Researcher: How does a small helical binder cover an oily surface ringed with charges? This site, on a phage tail assembly protein from Streptomyces, mixes leucines and methionines with aspartates, glutamates and lysines.

The target sequence: MTFSCADAMAEVENDYKSFELETRAGKSVKLKNLLLLPDAGLKSAMTILGSLDGAKGAGDVSELMPKLRDLLVLVADDTAALKREMADWPVGMAMTVVSAWQEATELGEAQPSEG

The starting 94-residue minibinder: MFYLGWLLRQLFRLVLRRRHKFRGLMARARRLIREAVRQYGEARVRREAEEVFAEAAREARRKGVSREEAERALREAKREVERAVEEYRREQRQ

A model of the two together, with the target as the first chain:
Amino acid sequence: MTFSCADAMAEVENDYKSFELETRAGKSVKLKNLLLLPDAGLKSAMTILGSLDGAKGAGDVSELMPKLRDLLVLVADDTAALKREMADWPVGMAMTVVSAWQEATELGEAQPSEG
Amino acid sequence: MFYLGWLLRQLFRLVLRRRHKFRGLMARARRLIREAVRQYGEARVRREAEEVFAEAAREARRKGVSREEAERALREAKREVERAVEEYRREQRQ
Repeated sequence: MTFSCADAMAEVENDYKSFELETRAGKSVKLKNLLLLPDAGLKSAMTILGSLDGAKGAGDVSELMPKLRDLLVLVADDTAALKREMADWPVGMAMTVVSAWQEATELGEAQPSEG
Repeated sequence: MFYLGWLLRQLFRLVLRRRHKFRGLMARARRLIREAVRQYGEARVRREAEEVFAEAAREARRKGVSREEAERALREAKREVERAVEEYRREQRQ
């Protein structure tokens, strides 16, 4: 029996589903679960998340948008489509999408198999 | 502070589903919890973990996970958090 890395990755990705974002241009962008990133991407994401969680509230608002964009680009499967979509987003839109992504990859979306 | 709660939920889910194919993800989650102890402090991480794990265990029970499995996952997830705290303390002494 041959171990298939592609099959194994598909099982992990199915168990830890991505959040799907439809852009205004009609493109579908998947935002991956953070734990599925390669090690370099995970390190970058942790740096961004630490910076966001360490934010001093309103005093860091001007630095929020670049960090939110970088985080979303890190987890996206189609970064070009995402960057085009985000080009005119206010920070509130970015925060909304990040929150939705976290909720979708955090909540019990992984247990449909209890039948 | 969604990030700490989210991370703790991921740890609980990995402990609950305890499968060979998730071994690498478990190791990643453990490293992230240690970093969270560094950033938020032990007391906050423990408090958040207690709340998050209790809710996650109740949700698992509502979805049909047995009482025994949910209690096992709760104990193991708490042990992982305590391990991360101890590892952080050891690093501070060096």

Modeller: It has to bury the oily parts while giving nearby polar groups partners. All structures and binding outcomes here are computed, not measured.

Researcher: The first round is Q10M/L25M. Binder Gln10 grazes target Leu35 and Glu106, and binder Leu25 rests on target Tyr16 and Leu35. What does this do to binding?

Modeller: It leaves predicted binding about unchanged, so the starting design remains the current lead. Met10 settles against target Leu35, and Met25 keeps the leucine's partners. The extra nonpolar contact apparently adds little.

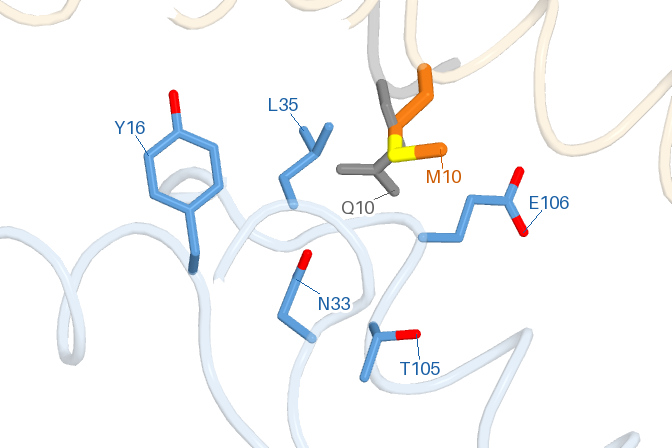
Q10M near target Leu35 and Glu106, with the old side chain gray, the new one orange and target residues blue. These views use one predicted model apiece and draw its polar contacts as dashes; the text goes by what most predictions agree on, which may be fewer bonds.

Researcher: In R28S/Q39M, binder Arg28 pairs with target Asp39 and hydrogen-bonds to the backbone of target Leu35 and Leu37, while binder Gln39 skims target Gly50. Does the variant hold on more tightly?

Modeller: Seemingly not; its predicted grip stays similar, and the lead stands. Ser28 loses those bonds, while Met39 lies against target Met46 and Gly50. Either the effects offset each other or Arg28 contributes little.

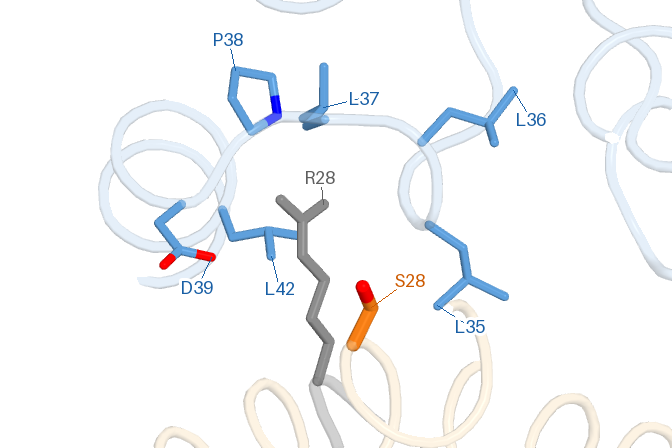
R28S beside target Leu35, Leu37 and Asp39.

Researcher: L25I/R28Q/Q39S changes those same residues, along with binder Leu25 on target Tyr16 and Leu35. Is it harmful or helpful?

Modeller: Very helpful, by prediction, and it becomes the current lead. Ile25 keeps the leucine's partners. Gln28 lies on target Leu35 and bonds to the target Leu37 backbone, and Ser39 bonds to the target Met46 backbone. Shorter polar side chains may let the helix seat better, though no single substitution can take the credit.

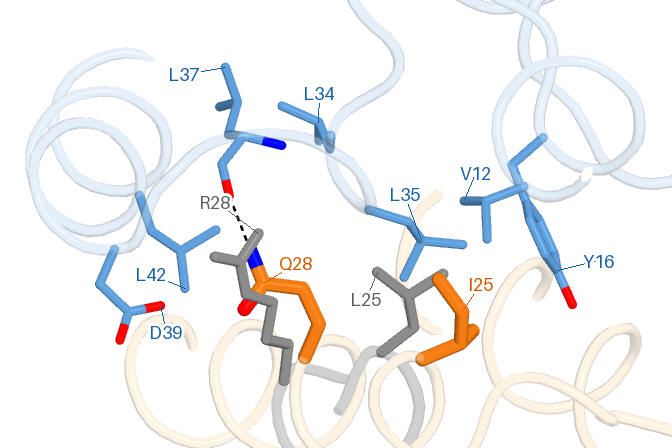
R28Q and L25I near target Tyr16, Leu35 and Leu37.

Researcher: Binder Gln10 now touches target Glu106 and bonds to the target Leu107 backbone. Binder Glu35 lies along target Leu42, Lys43 and Met46. Would Q10L/E35K raise or lower binding?

Modeller: Lower it sharply, most likely, so the lead stays. The variant has no reliable predicted placement. Leucine's side chain cannot hydrogen-bond, and Lys35 might repel target Lys43, but both explanations are conjecture.

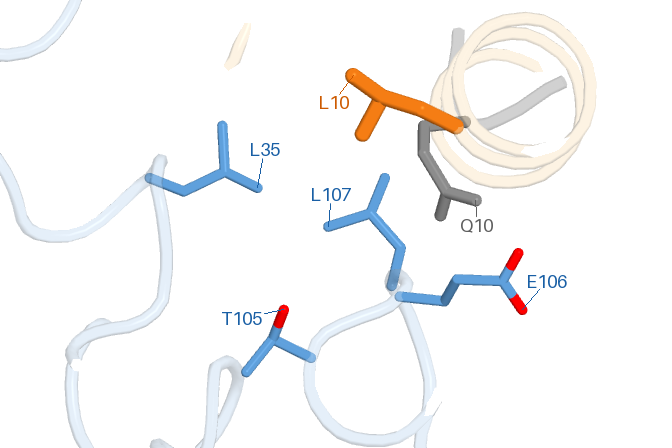
Q10L beside target Glu106 and Leu107.

Researcher: What would you expect from F22Y/V37I? Binder Phe22 covers target Glu11, Val12, Asp15 and Tyr16; binder Val37 has no lasting target contact.

Modeller: Probably weaker binding, so neither is kept. Tyr22 adds hydrogen bonds to target Glu11 and Asp15, and Ile37 stays off the interface. The contacts don't explain the decline, though exposed hydrogen bonds often gain little over bonds to water.

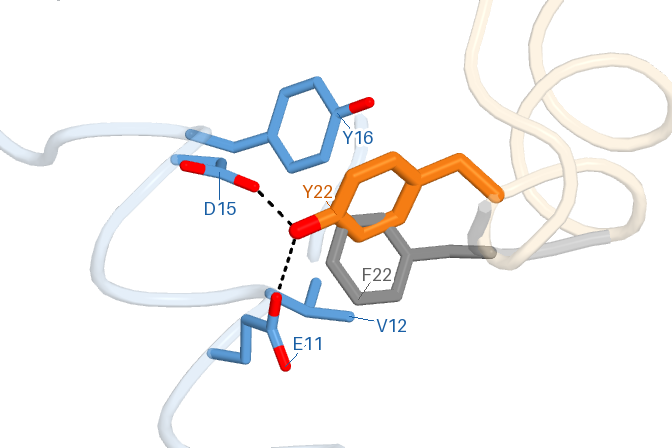
F22Y among target Glu11, Val12, Asp15 and Tyr16.

Researcher: Binder Arg13 forms salt bridges with target Glu106 and Glu109 and bonds to the target Leu107 backbone. Binder Glu59 sits near the like-charged target Glu109. Explain what R13F/E59Y does.

Modeller: It severely impairs predicted binding and is dropped. No dependable arrangement emerges. Losing arginine's charge beside this acidic loop plausibly outweighs any repulsion relieved at position 59.

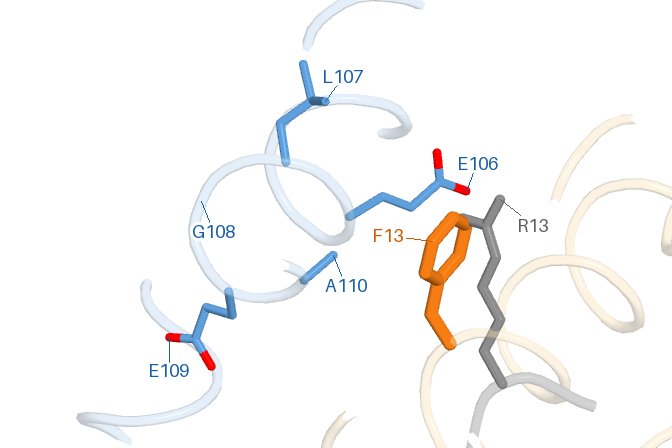
R13F beside target Glu106, Leu107 and Glu109.

Researcher: With M1V/Y3F, does the grip tighten? Binder Met1 only brushes target Lys56 and Val98, and binder Tyr3 nestles among target Leu49, Leu52, Asp53, Val98 and Gln102.

Modeller: Seemingly yes, in the prediction, making this the current lead. Val1 makes a backbone hydrogen bond with target Lys56, Phe3 keeps the tyrosine's contacts, and binder Leu7 reaches target Leu49. This largely nonpolar pocket may prefer a ring without a hydroxyl, although Val1 could also contribute.

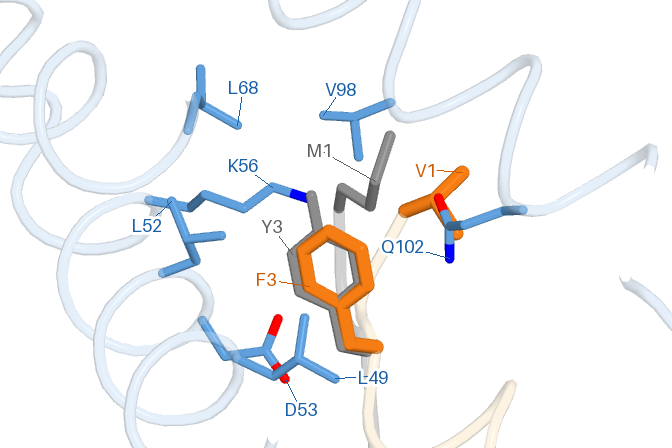
Y3F and M1V near target Leu49, Leu52, Lys56 and Val98.

Researcher: Is L4P/R31Y/E35Y harmful or helpful? Binder Leu4 bonds through its backbone to target Asp53, binder Arg31 pairs with target Asp39, and binder Glu35 touches target Lys43 and Met46.

Modeller: Very harmful, as modelled, and the lead is unchanged. The binder's position becomes uncertain. Proline lacks a backbone amide hydrogen, and the tyrosines remove charges that complement the target; any of these could be responsible.

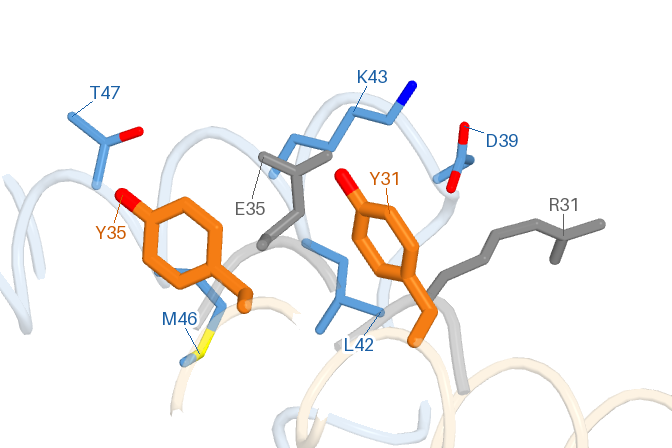
E35Y and R31Y near target Asp39, Lys43 and Met46.

Researcher: F3Y/E35M alters binder Phe3, in the target's Leu49 pocket, and binder Glu35, beside target Lys43 and Met46. Would binding rise or fall?

Modeller: Fall, most likely, so the lead holds. Tyr3 keeps the same partners, and Met35 touches target Leu42 as well as the glutamate's neighbours. The contacts show no clear cause; burying a hydroxyl or losing the acid near target Lys43 could each cost something.

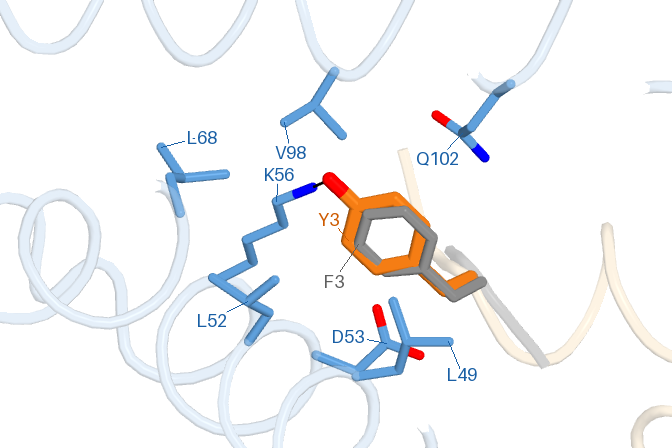
F3Y among target Leu49, Leu52, Asp53 and Val98.

Researcher: Binder Leu14 meets target Tyr16, Leu35 and Leu107, while binder Arg19 has no persistent partner on the target. What should L14Y/R19Q do to binding strength?

Modeller: Probably weaken it greatly, so it is set aside. Of those partners, Tyr14 retains only target Leu107, and Gln19 remains disengaged. Binder Leu7 also leaves target Leu49. The ring may fit poorly where leucine bridges separate parts of the target.

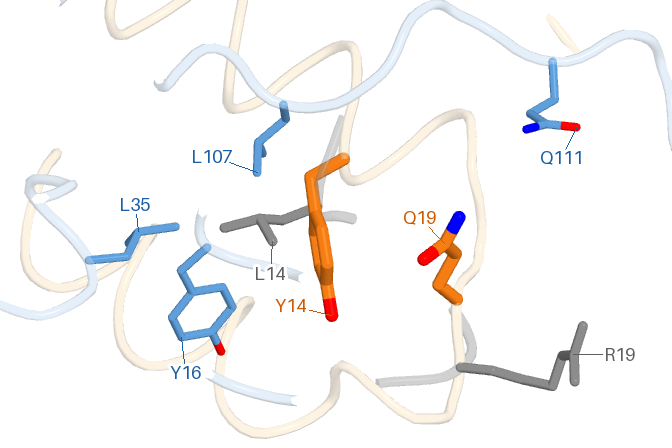
L14Y and R19Q with target Tyr16, Leu35 and Leu107.

Researcher: Explain the effect of V1M/H20G. Binder Val1 has its backbone bond to target Lys56, and binder His20 lightly touches target Tyr16.

Modeller: It enhances predicted binding and becomes the current lead. Met1 now lies against target Leu68, Met95 and Val98, which it did not settle into earlier. Gly20 makes no stable contact, and binder Phe22 and Ile25 loosen from target Val12 and Tyr16, respectively. Methionine's reach may explain the gain, or glycine may ease the binder's loop.

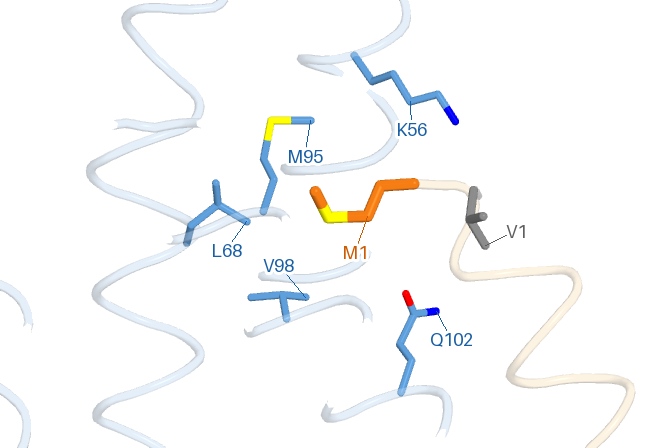
V1M near target Lys56, Leu68, Met95 and Val98.

Researcher: Does F3W/L14I/V37I hold on more tightly? Binder Phe3 occupies its pocket, binder Leu14 bridges target Tyr16, Leu35 and Leu107, and binder Val37 is off the interface.

Modeller: Seemingly not; its predicted grip loosens drastically, and the lead remains. There is no trustworthy placement to inspect. Tryptophan may be too bulky, but the isoleucines could share the blame.

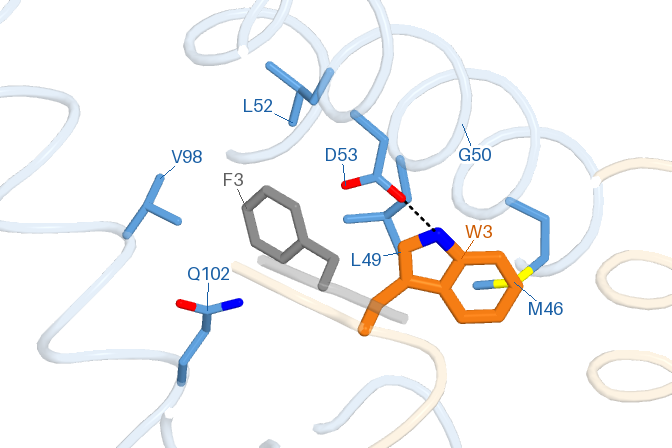
F3W near target Leu49, Leu52 and Val98.

Researcher: F3W/Y40V changes that pocket residue along with binder Tyr40, which covers target Gly50 and hydrogen-bonds to target Asp53 and the target Leu49 backbone. Harmful or helpful?

Modeller: Strongly harmful, by prediction, and not carried forward. Its docking is unresolved. Valine cannot supply tyrosine's reach or hydroxyl, which may compound crowding at position 3.

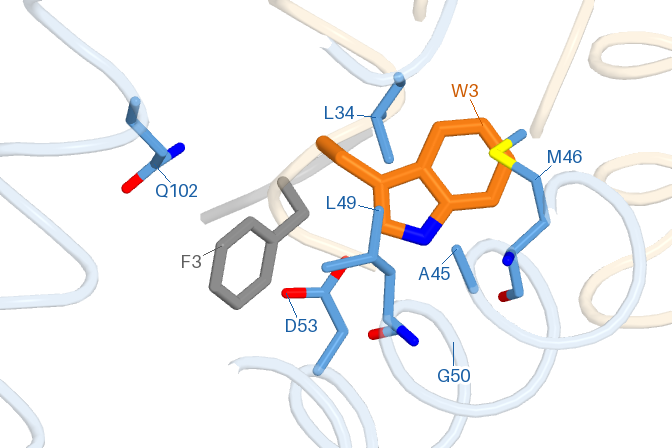
F3W near target Met46, Leu49 and Asp53, with the variant laid onto the earlier design's pose.

Researcher: Would R13P/L14I raise or lower binding? Binder Arg13 pairs with target Glu106 and Glu109, and binder Leu14 spans target Tyr16, Leu35 and Leu107.

Modeller: Lower it, most likely, leaving the lead in place. Pro13 only skims target Leu107 and Gly108, Ile14 keeps just target Leu107, and binder Arg17 loses its bond to the target Gly108 backbone. Lost salt bridges, helix strain and isoleucine's different branching could all contribute.

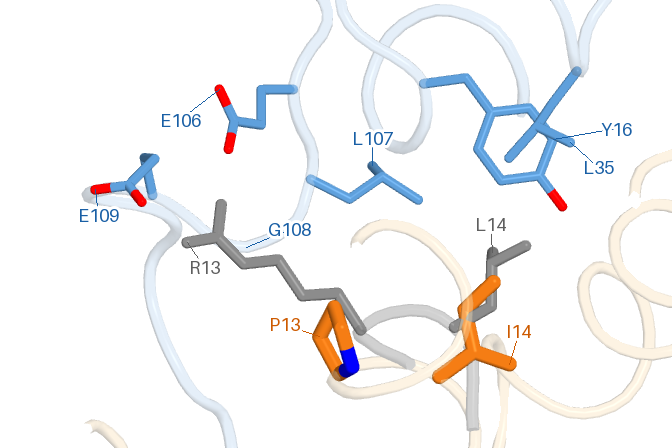
R13P and L14I near target Leu35, Glu106, Leu107 and Glu109.

Researcher: What do you expect of F3W/E51R? Binder Phe3 sits against target Leu49, Leu52 and Val98; binder Glu51 has no regular target contact.

Modeller: Probably much weaker binding, with no change of lead. The complex is too uncertain to read. With position 51 off the interface, suspicion falls on tryptophan, though the charge reversal might disturb the binder itself.

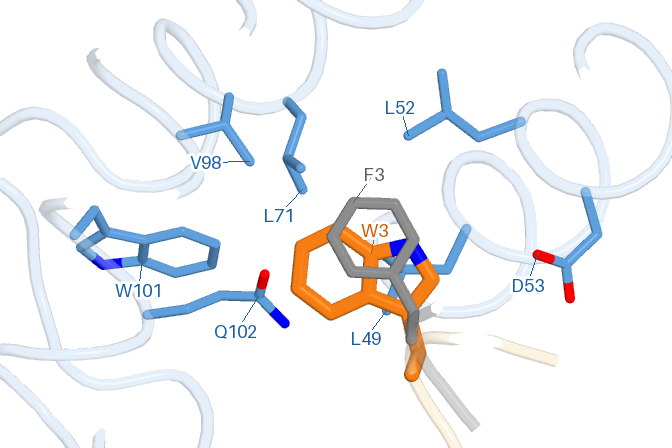
F3W among target Leu49, Leu52, Val98 and Trp101.

Researcher: Explain what R13P/F22Y does. Binder Arg13 engages the target's acidic loop, while binder Phe22 now just grazes target Val12.

Modeller: It greatly impairs predicted binding and is discarded. Pro13 touches target Leu107 without salt bridges, and Tyr22 skims target Asp15 and Tyr16. Binder Leu14 and Arg17 lose target Leu35 and Gly108, respectively, suggesting that the disturbance spreads along the helix.

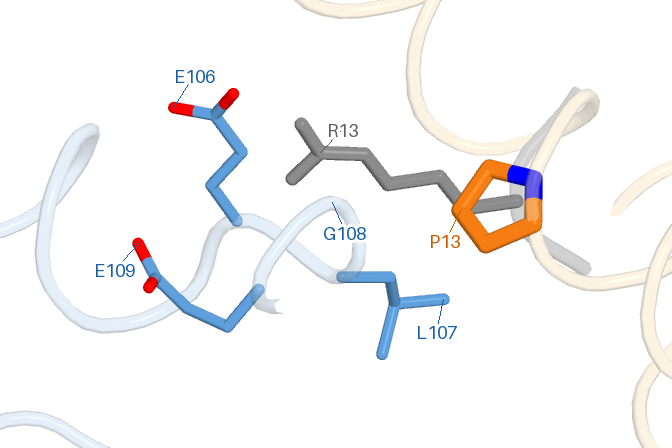
R13P beside target Glu106, Leu107 and Glu109.

Researcher: Does F3W/L14I grip more tightly, replacing binder Phe3 in its pocket and binder Leu14 against target Tyr16, Leu35 and Leu107?

Modeller: Seemingly not; the modelled grip is far looser, and the lead stays. Again no placement is convincing. The earlier collapse of this pair therefore does not seem to require V37I.

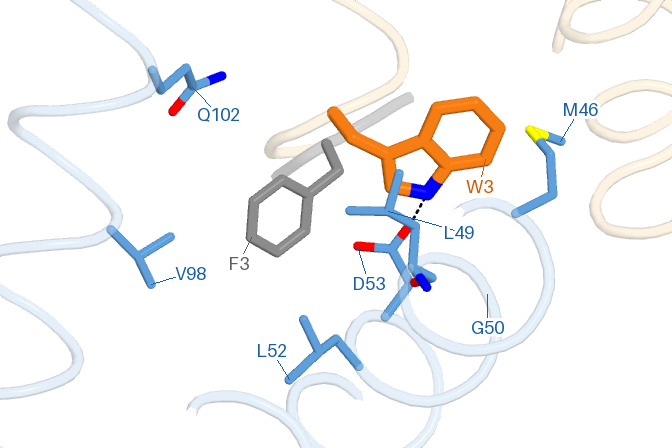
F3W beside target Leu49, Leu52 and Gln102.

Researcher: Is F3W/F22Y harmful or helpful? Binder Phe3 contacts target Leu49, Leu52, Asp53, Val98 and Gln102, and binder Phe22 brushes target Val12.

Modeller: Very harmful in the prediction, so it is not kept. Trp3 touches only target Met46 and Leu49, while Tyr22 rests on target Asp15 and Tyr16. Binder Leu4 loses its bond to target Asp53, and binder Trp6 leaves target Trp101. The larger ring apparently misses the pocket and displaces its helix.

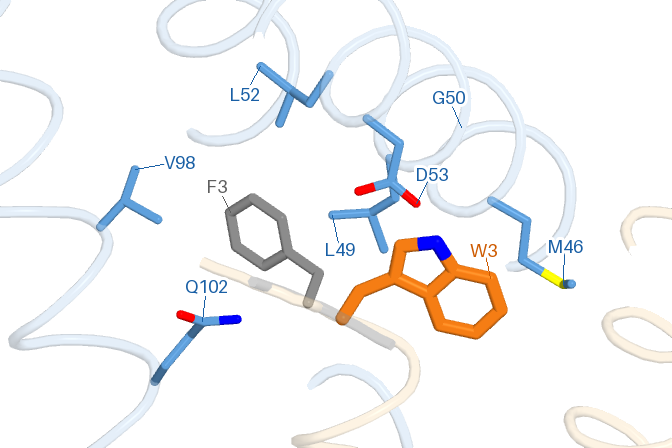
F3W near target Met46, Leu49 and Leu52.

Researcher: Would F3W/R23E raise or lower binding? It replaces the same pocket phenylalanine and binder Arg23, which has no sustained target contact.

Modeller: Lower it steeply, most likely, and the lead holds. No credible docking results. Trp3 is never tested alone, but it fares badly with every companion, which points to poor fit.

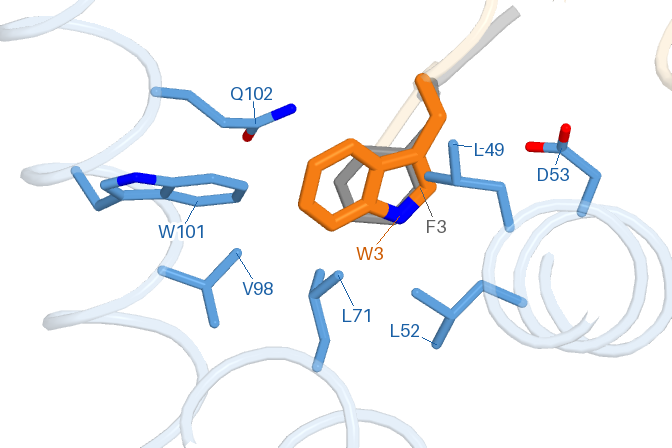
F3W among target Leu49, Leu52, Asp53 and Val98.

Researcher: Which design is best overall?

Modeller: The lead formed by V1M/H20G, which differs from the start by Y3F/H20G/L25I/R28Q/Q39S. It has a confidently modelled interface and is predicted to bind far better than the start.

Its sequence: MFFLGWLLRQLFRLVLRRRGKFRGIMAQARRLIREAVRSYGEARVRREAEEVFAEAAREARRKGVSREEAERALREAKREVERAVEEYRREQRQ

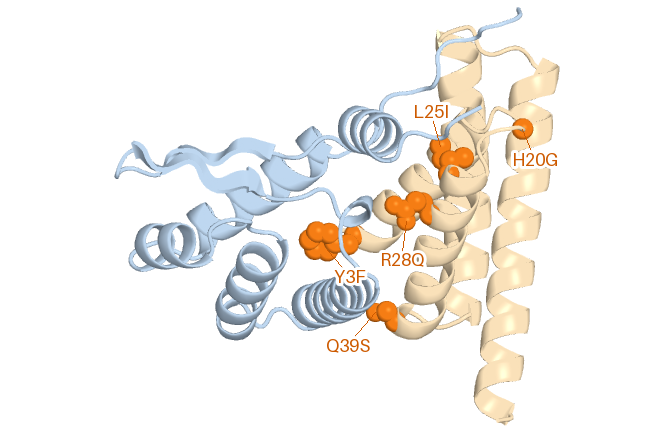
The final complex, with the target pale blue, the binder pale orange and side chains that differ from the start as orange spheres.

Researcher: What does this target want from a binder?

Modeller: The predictions favor nonpolar side chains of the right shape along the binder's first helix and its tip: Phe3 in the pocket of target Leu49, Leu52 and Val98, Met1 reaching target Met95, and Leu14 bridging target Tyr16, Leu35 and Leu107. Binder Trp6, never varied, lies against target Leu34 and Trp101. Binder Arg9, Gln10, Arg13 and Arg17 give the target's acidic loop charged and hydrogen-bonding partners.

On the binder's second helix, they favor Gln28 and Ser39 bonding to target backbone, Arg31 opposite target Asp39, Glu35 near target Lys43, and Tyr40 at target Asp53.

They disfavor tryptophan at binder position 3, proline in the first helix, tyrosine at 22, and replacing Arg13, Leu14 or Glu35. Because substitutions always come in combinations, each of these preferences is an inference.